The site on the 4-vinyl reductase 4VR domain-containing protein from a Candidatus Jordarchaeia archaeon is largely helical, with aliphatic and aromatic side chains interspersed with polar and charged ones. A binder has to cover the greasy parts without stranding polar groups away from water. The structures and outcomes here were all computed, and none was measured.

Target sequence: MSMIDANLAVLFLKQSFEDVGKVFGPSYIKLLVDYAKQFEAEKLGELPPAEIQTLDDVVNYILKNLDRYPRGYCALVFGNAKADSKIEGATGAAWKRSGLNALKQLMQASGLLGETLELKEALEKSQEFAKSINMAAQLQFIKESEDTVSVVVEKCPFTDSCEAFDREGISRVAGRRECANLICYTAAAQLVTGKQCDYSLVRNEGKCVGKIFLV

Starting 64-residue minibinder: MKTAFEILQEKAQKLIEKKKNTTSKEEKKKLNKQIIKVLLAMIFYLAWAFGGKVTVSDFNDALS

The predicted pose of the binder on its target:
Amino acid sequence: MSMIDANLAVLFLKQSFEDVGKVFGPSYIKLLVDYAKQFEAEKLGELPPAEIQTLDDVVNYILKNLDRYPRGYCALVFGNAKADSKIEGATGAAWKRSGLNALKQLMQASGLLGETLELKEALEKSQEFAKSINMAAQLQFIKESEDTVSVVVEKCPFTDSCEAFDREGISRVAGRRECANLICYTAAAQLVTGKQCDYSLVRNEGKCVGKIFLV
Amino acid sequence: MKTAFEILQEKAQKLIEKKKNTTSKEEKKKLNKQIIKVLLAMIFYLAWAFGGKVTVSDFNDALS
Repeated sequence: MSMIDANLAVLFLKQSFEDVGKVFGPSYIKLLVDYAKQFEAEKLGELPPAEIQTLDDVVNYILKNLDRYPRGYCALVFGNAKADSKIEGATGAAWKRSGLNALKQLMQASGLLGETLELKEALEKSQEFAKSINMAAQLQFIKESEDTVSVVVEKCPFTDSCEAFDREGISRVAGRRECANLICYTAAAQLVTGKQCDYSLVRNEGKCVGKIFLV
Repeated sequence: MKTAFEILQEKAQKLIEKKKNTTSKEEKKKLNKQIIKVLLAMIFYLAWAFGGKVTVSDFNDALS
């Protein structure tokens, strides 16, 4: 089984969502917390105490209960995605655009776009980074050609949140399953190859099989 | 107060400037590895901070 350190994954998401709160404001964080509490309650079979109201509160509650639900980080992933589906705002769009523009400018200034790696090597470096921050599923990359790498995920540690996304129809493009990990790896592949990339994915009973390919 | 993304952005800027002032091929290779790691951190931050709403199309548009 591909394992991540659940404590470190929860703490990474806490730090990320503290920043999301700075961008979207306290109303967004309240929704995130409420939805994370609902998800955790489903997994534990009991309601969290009423005094759990802040991001810090729900994070500490999840950490305290990792022995009962070792994938407690999924509650935060779900809470954020559902909160996002309920709030429309120019601030979020502007922040996304600003962040992507900053990334583009840095990539251009870095000189790396003209020094390409093979697609598989780029994906392996991305997985090394994901492991270093405890957000990796254990992926197998199988080179099919210079332009295509197959991806297999036997036991994804984020399956519980993905199943909840499917049940609630959260953040899905018609006819296409969105995967934060494959989005990250595909974007990373664009960075180091200097070429447009895309992916496909089929998920069946916790097993994901897909491809990442040059366009 | 700076977000983690802004901190990573500043770190990348400093490493890129250091690379521009370096003539050693070996040192440039080491700096490239560090720059790639920081850029990967920024990519992962954008994808995870926005849940599933940041798509491959968003990155394609930014990188094209």

The minibinder had three helices, with helix 2 making much of the contact. Each variant was built on the best design up to that point, called the parent, and all mutations were in the binder.

## Variant 1: Y45R and S64R

Y45R with S64R brought no real departure from the parent in predicted affinity. Tyr45, in helix 2, had rested against the target's Ser16, Asp19 and Trp95 and hydrogen-bonded to Asp19. Arginine instead bonded to the target's Gln15, Ser16 and Phe12 backbone. At the binder's C-terminus, Ser64's backbone bond to target Lys104 gave way to a glancing contact. Gains and losses may have cancelled, and neither mutation was kept.

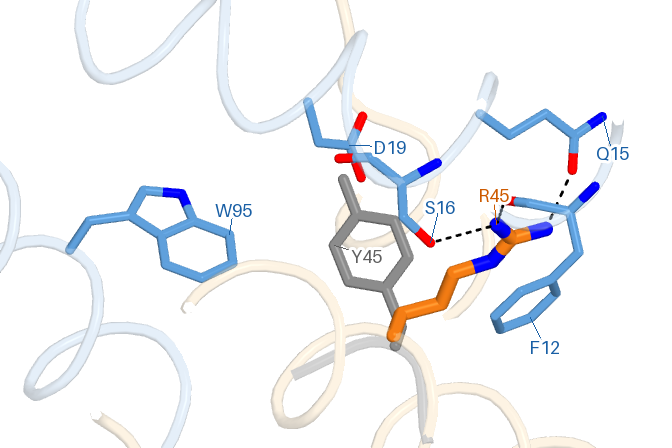
Y45R beside target Phe12, Gln15, Ser16, Asp19 and Trp95, with the old side chain gray, the new one orange and target residues blue. Only one of the repeated predictions is pictured each time, with dashes for its possible hydrogen bonds; the text counts only contacts that most of the models share.

## Variant 2: L39K

L39K was predicted to be strongly beneficial. Leu39, in helix 2, had touched the target's Leu106 and Leu191. Lysine kept those contacts, added Leu103 and Met107, and hydrogen-bonded to Ser110 and the Gly111 backbone. Its hydrocarbon stem probably stood in for leucine while its amine reached polar partners beyond the greasy patch. The pose also shifted, and helix 1 lost its contacts with target Asp19, so the gain may not have been purely local. This became the parent.

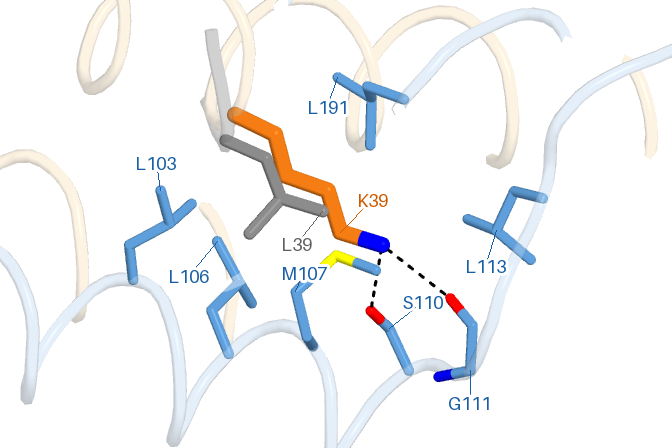
L39K among target Leu103, Leu106, Met107, Ser110, Gly111 and Leu191.

## Variant 3: W48N

Against the new parent, W48N sharply lowered predicted affinity. Trp48, in helix 2, had nestled among the target's Tyr73, Met135, Pro157 and Phe158. The variant could not be placed reliably, but a small amide would be expected to fill that nonpolar pocket poorly. Tryptophan stayed.

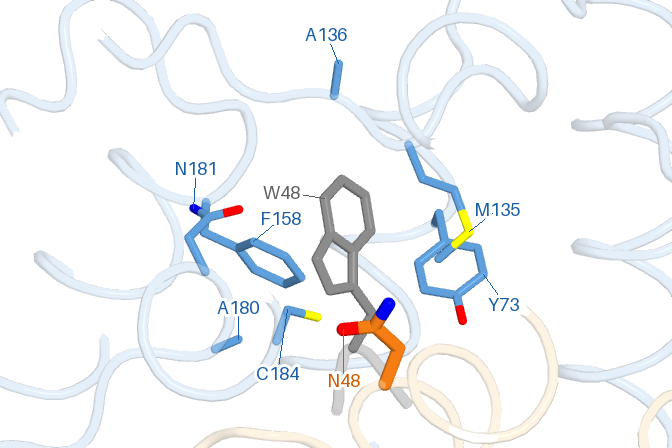
W48N, laid onto the earlier design's pose, near target Tyr73, Met135, Phe158 and Ala180.

## Variant 4: N60Q

The N60Q variant's computed affinity was essentially maintained. Asn60, in helix 3, had leaned on target Gln196. The longer glutamine did too, and added a hydrogen bond to the target's Cys197 backbone. That bond may have done little more than replace one to water. The parent was unchanged.

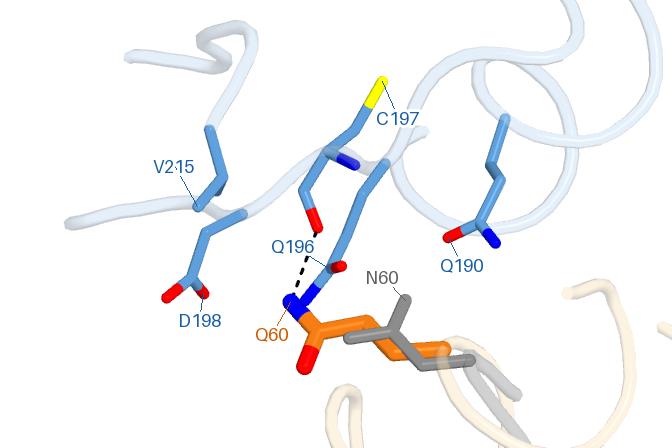
N60Q near target Gln190, Gln196 and Cys197.

## Variant 5: A4L and L63Q

A4L with L63Q gave a steep decline in predicted affinity. In helix 1, Ala4 had touched target Phe12, whereas leucine met Gln15 and made a backbone bond to Asp19. In helix 3, Leu63 had covered the target's Leu103, Met107, Ala187 and Gln190. Glutamine kept Met107 and hydrogen-bonded to Gln190 but gave up Leu103 and Ala187. Lost nonpolar packing is a plausible cause, though the pose shifted and neither mutation was tested alone. Both were dropped.

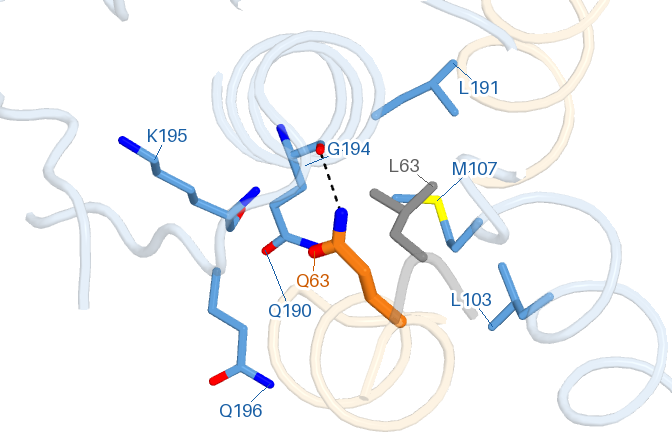
L63Q near target Leu103, Met107 and Gln190.

## Variant 6: N32V

The prediction for N32V was strongly detrimental. Asn32, in helix 2, had lain against target Leu113, and the valine variant had no trustworthy pose. The contacts do not explain this, since valine ought to suit a leucine neighbor. Asparagine was retained.

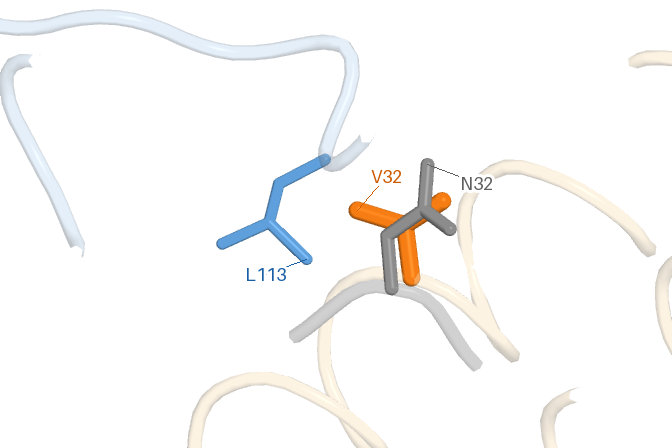
N32V beside target Leu113.

## Variant 7: L40S and Y45F

Relative to the parent, L40S with Y45F greatly reduced modelled affinity, and no reliable pose emerged. In helix 2, Leu40 had contacted the target's Phe129, Ala188 and Leu191, while Tyr45 sat by the target's Leu8, Ala9, Phe12 and Met135 in this parent. Serine removed much nonpolar surface and phenylalanine only a hydroxyl, making L40S the likelier but unproven cause. Neither was kept.

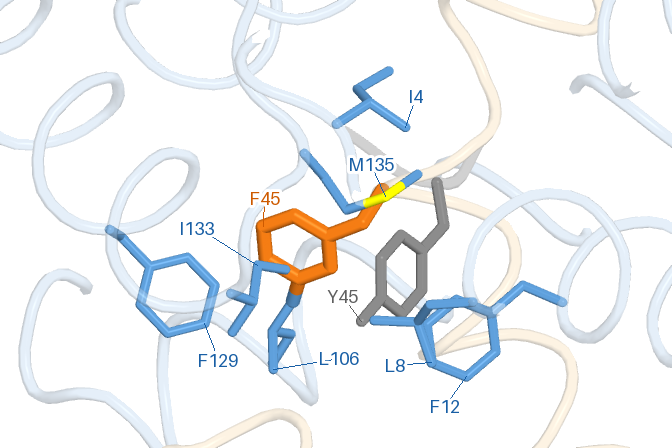
Y45F near target Leu8, Phe12 and Met135.

## Variant 8: A4T and K53N

With A4T and K53N, predicted affinity increased. Ala4 had touched target Phe12, whereas Thr4 bonded to target Asp19 through both backbone and hydroxyl, a good match for a carboxylate. In the loop after helix 2, Lys53 had formed a salt bridge with target Asp84 and a backbone bond to Lys96. Asparagine exchanged these for a bond to the target's Gly92 backbone. Either mutation could have supplied the gain, and both went into the new parent.

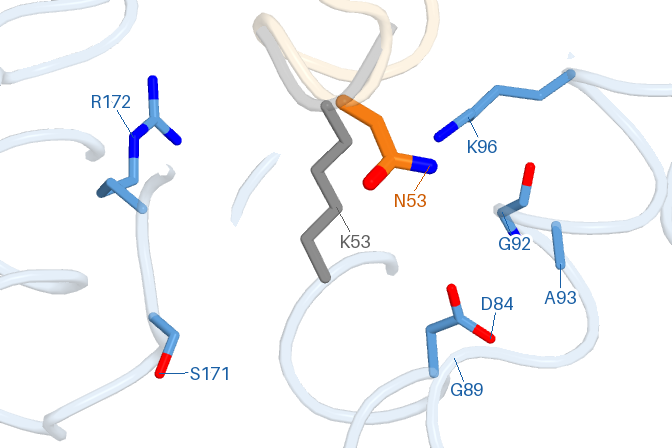
K53N near target Asp84, Gly92 and Lys96.

## Variant 9: V56I

V56I showed no clear departure from the parent's computed affinity. Val56, in helix 3, had touched the target's Ile183, Thr186 and Tyr199, while isoleucine touched Thr186 and Ala187. This looked like an even trade of nonpolar contacts, and valine stayed.

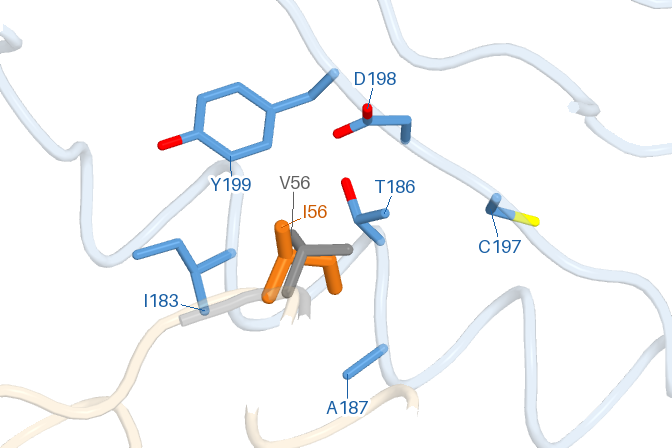
V56I near target Ile183, Thr186, Ala187 and Tyr199.

## Variant 10: F59Y and A62Y

F59Y with A62Y was predicted to be highly detrimental, leaving no dependable pose. In helix 3, Phe59 had sat among the target's Leu100, Leu103, Ile183 and Ala187, and Ala62 against its Leu103 and Lys104. A buried hydroxyl at 59, crowding at 62, or both could have been responsible. The pair was discarded.

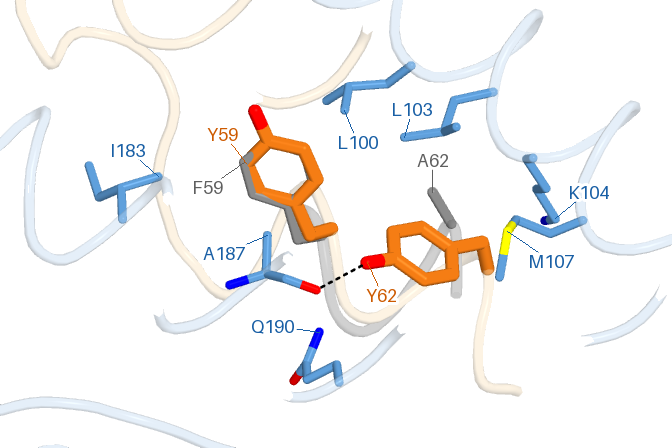
F59Y and A62Y near target Leu100, Leu103, Lys104, Ile183 and Ala187.

## Variant 11: I43S

Compared with the parent, I43S cut predicted affinity sharply. Ile43, in the middle of helix 2, had pressed against the target's Cys184, Ala187 and Leu191. The variant's placement was uncertain, but serine would probably leave a cavity and put a hydroxyl in oily surroundings. Isoleucine was retained.

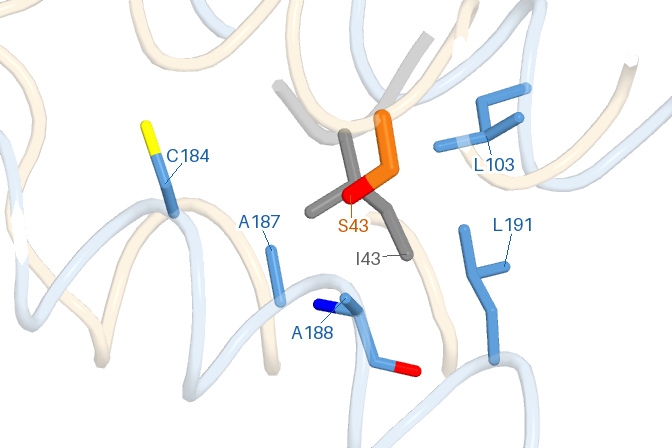
I43S near target Cys184, Ala187 and Leu191.

## Variant 12: T4N and N53I

With T4N and N53I, modelled affinity decreased greatly, and no convincing pose was found. Thr4 had bonded to target Asp19, and Asn53 to the target's Gly92 backbone. Asparagine has a different geometry from threonine, and isoleucine's side chain cannot hydrogen-bond, so either link may have suffered. Neither mutation was carried forward.

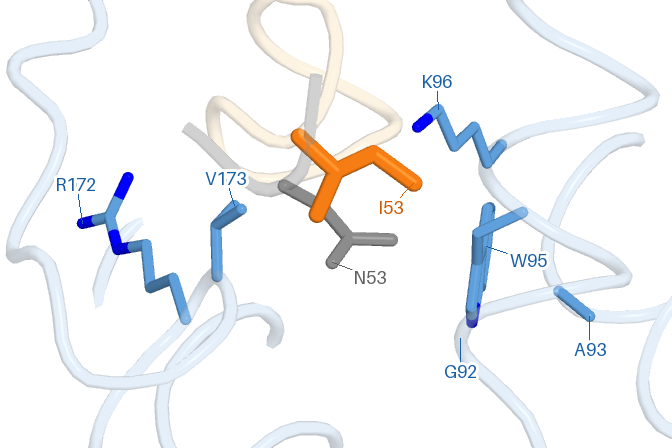
N53I near target Gly92, Trp95 and Lys96.

## Variant 13: K2A and F44Y

K2A with F44Y produced a large decline in computed affinity. Near the binder's N-terminus, both Lys2 and Ala2 only grazed target Lys22. Phe44, in helix 2, had fitted among the target's Phe129, Ala130, Met135, Cys184 and Tyr185. Tyrosine gained Ile133 but lost Met135 and Tyr185, and helix 1 also shed contacts. A poorly accommodated hydroxyl seemed the likelier cause, though it was not isolated. Both were dropped.

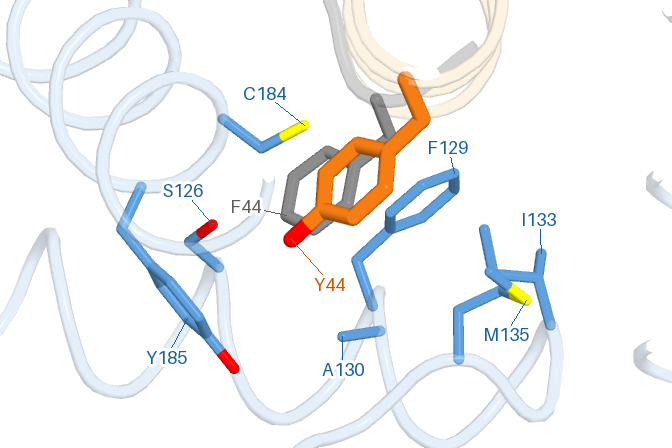
F44Y among target Phe129, Ala130, Ile133, Met135, Cys184 and Tyr185.

## Variant 14: L46F

L46F came out as strongly detrimental in the prediction. Leu46, in helix 2, had lain on the target's Gly99 and Leu100. Phenylalanine kept these and added Lys96, but binder Phe5, Gln9 and Lys39 lost contacts with target Trp95, Gln105 and Leu103, respectively. The larger ring may have propped the binder away from the target helix. Leucine stayed.

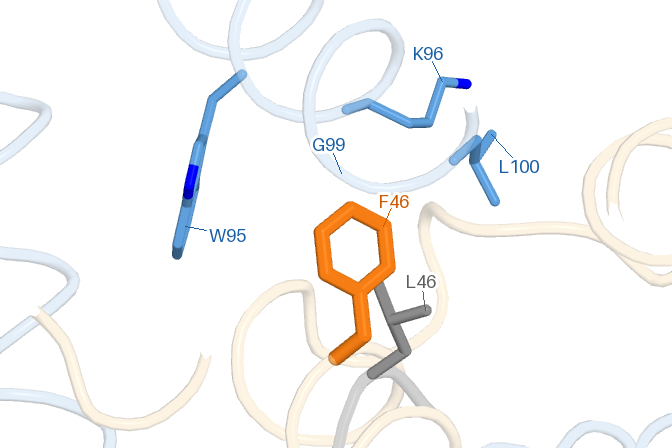
L46F near target Trp95, Lys96, Gly99 and Leu100.

## Variant 15: F50M

With the parent as baseline, F50M lowered predicted affinity. Phe50, late in helix 2, had rested on the target's Gly92 and Trp95. Methionine kept both and added a backbone bond to target Arg172, while binder Trp48 lost touch with target Tyr73. A flat ring may suit this surface better than a flexible chain. Phenylalanine was kept.

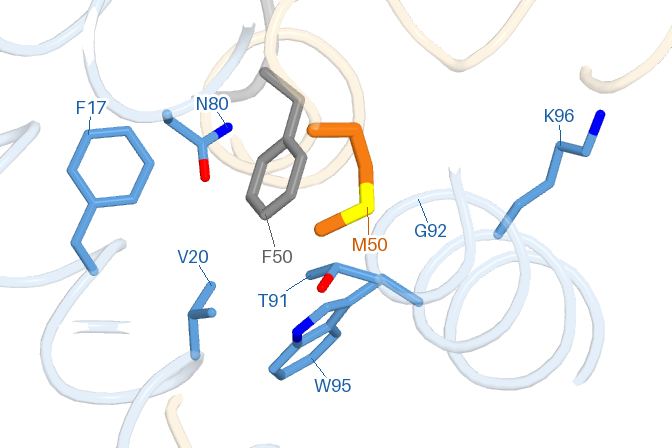
F50M near target Gly92, Trp95 and Lys96.

## The resulting design

The best design was variant 8, carrying A4T, L39K and K53N. Its interface was modelled with confidence, and its predicted affinity was far better than that of the start.

Final sequence: MKTTFEILQEKAQKLIEKKKNTTSKEEKKKLNKQIIKVKLAMIFYLAWAFGGNVTVSDFNDALS

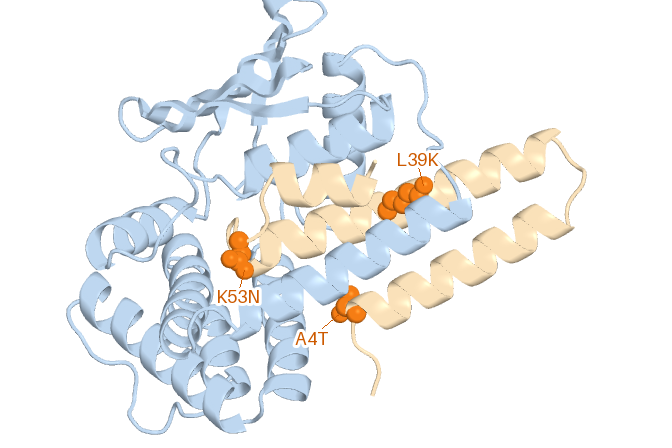
The final complex, with the target pale blue, the binder pale orange and side chains that differ from the start as orange spheres.

## What the target wants

The predictions favored a close-fitting nonpolar core on binder helix 2: Ile43 against target Cys184, Ala187 and Leu191, Trp48 in the pocket by target Tyr73, Met135 and Phe158, Leu46 over target Gly99, and Phe50 on target Trp95. Binder Leu40, Phe44, Phe59 and Leu63 appeared to extend that core, though they were only changed in pairs.

Polar groups were favored where they found partners. The clearest case was binder Lys39, with its stem on nonpolar residues and its tip at target Ser110 and Gly111. Binder Thr4 and Asn53 helped as a pair, facing target Asp19 and Gly92. Asparagine was preferred to valine at 32, while positions 56 and 60 tolerated conservative swaps.

The predictions argued against small polar residues in the core, a bulky ring at 46 and, less certainly, tyrosine at 44, 59 or 62. An extra hydrogen bond was not enough by itself, and the one favorable single mutation added polar links while preserving its nonpolar packing.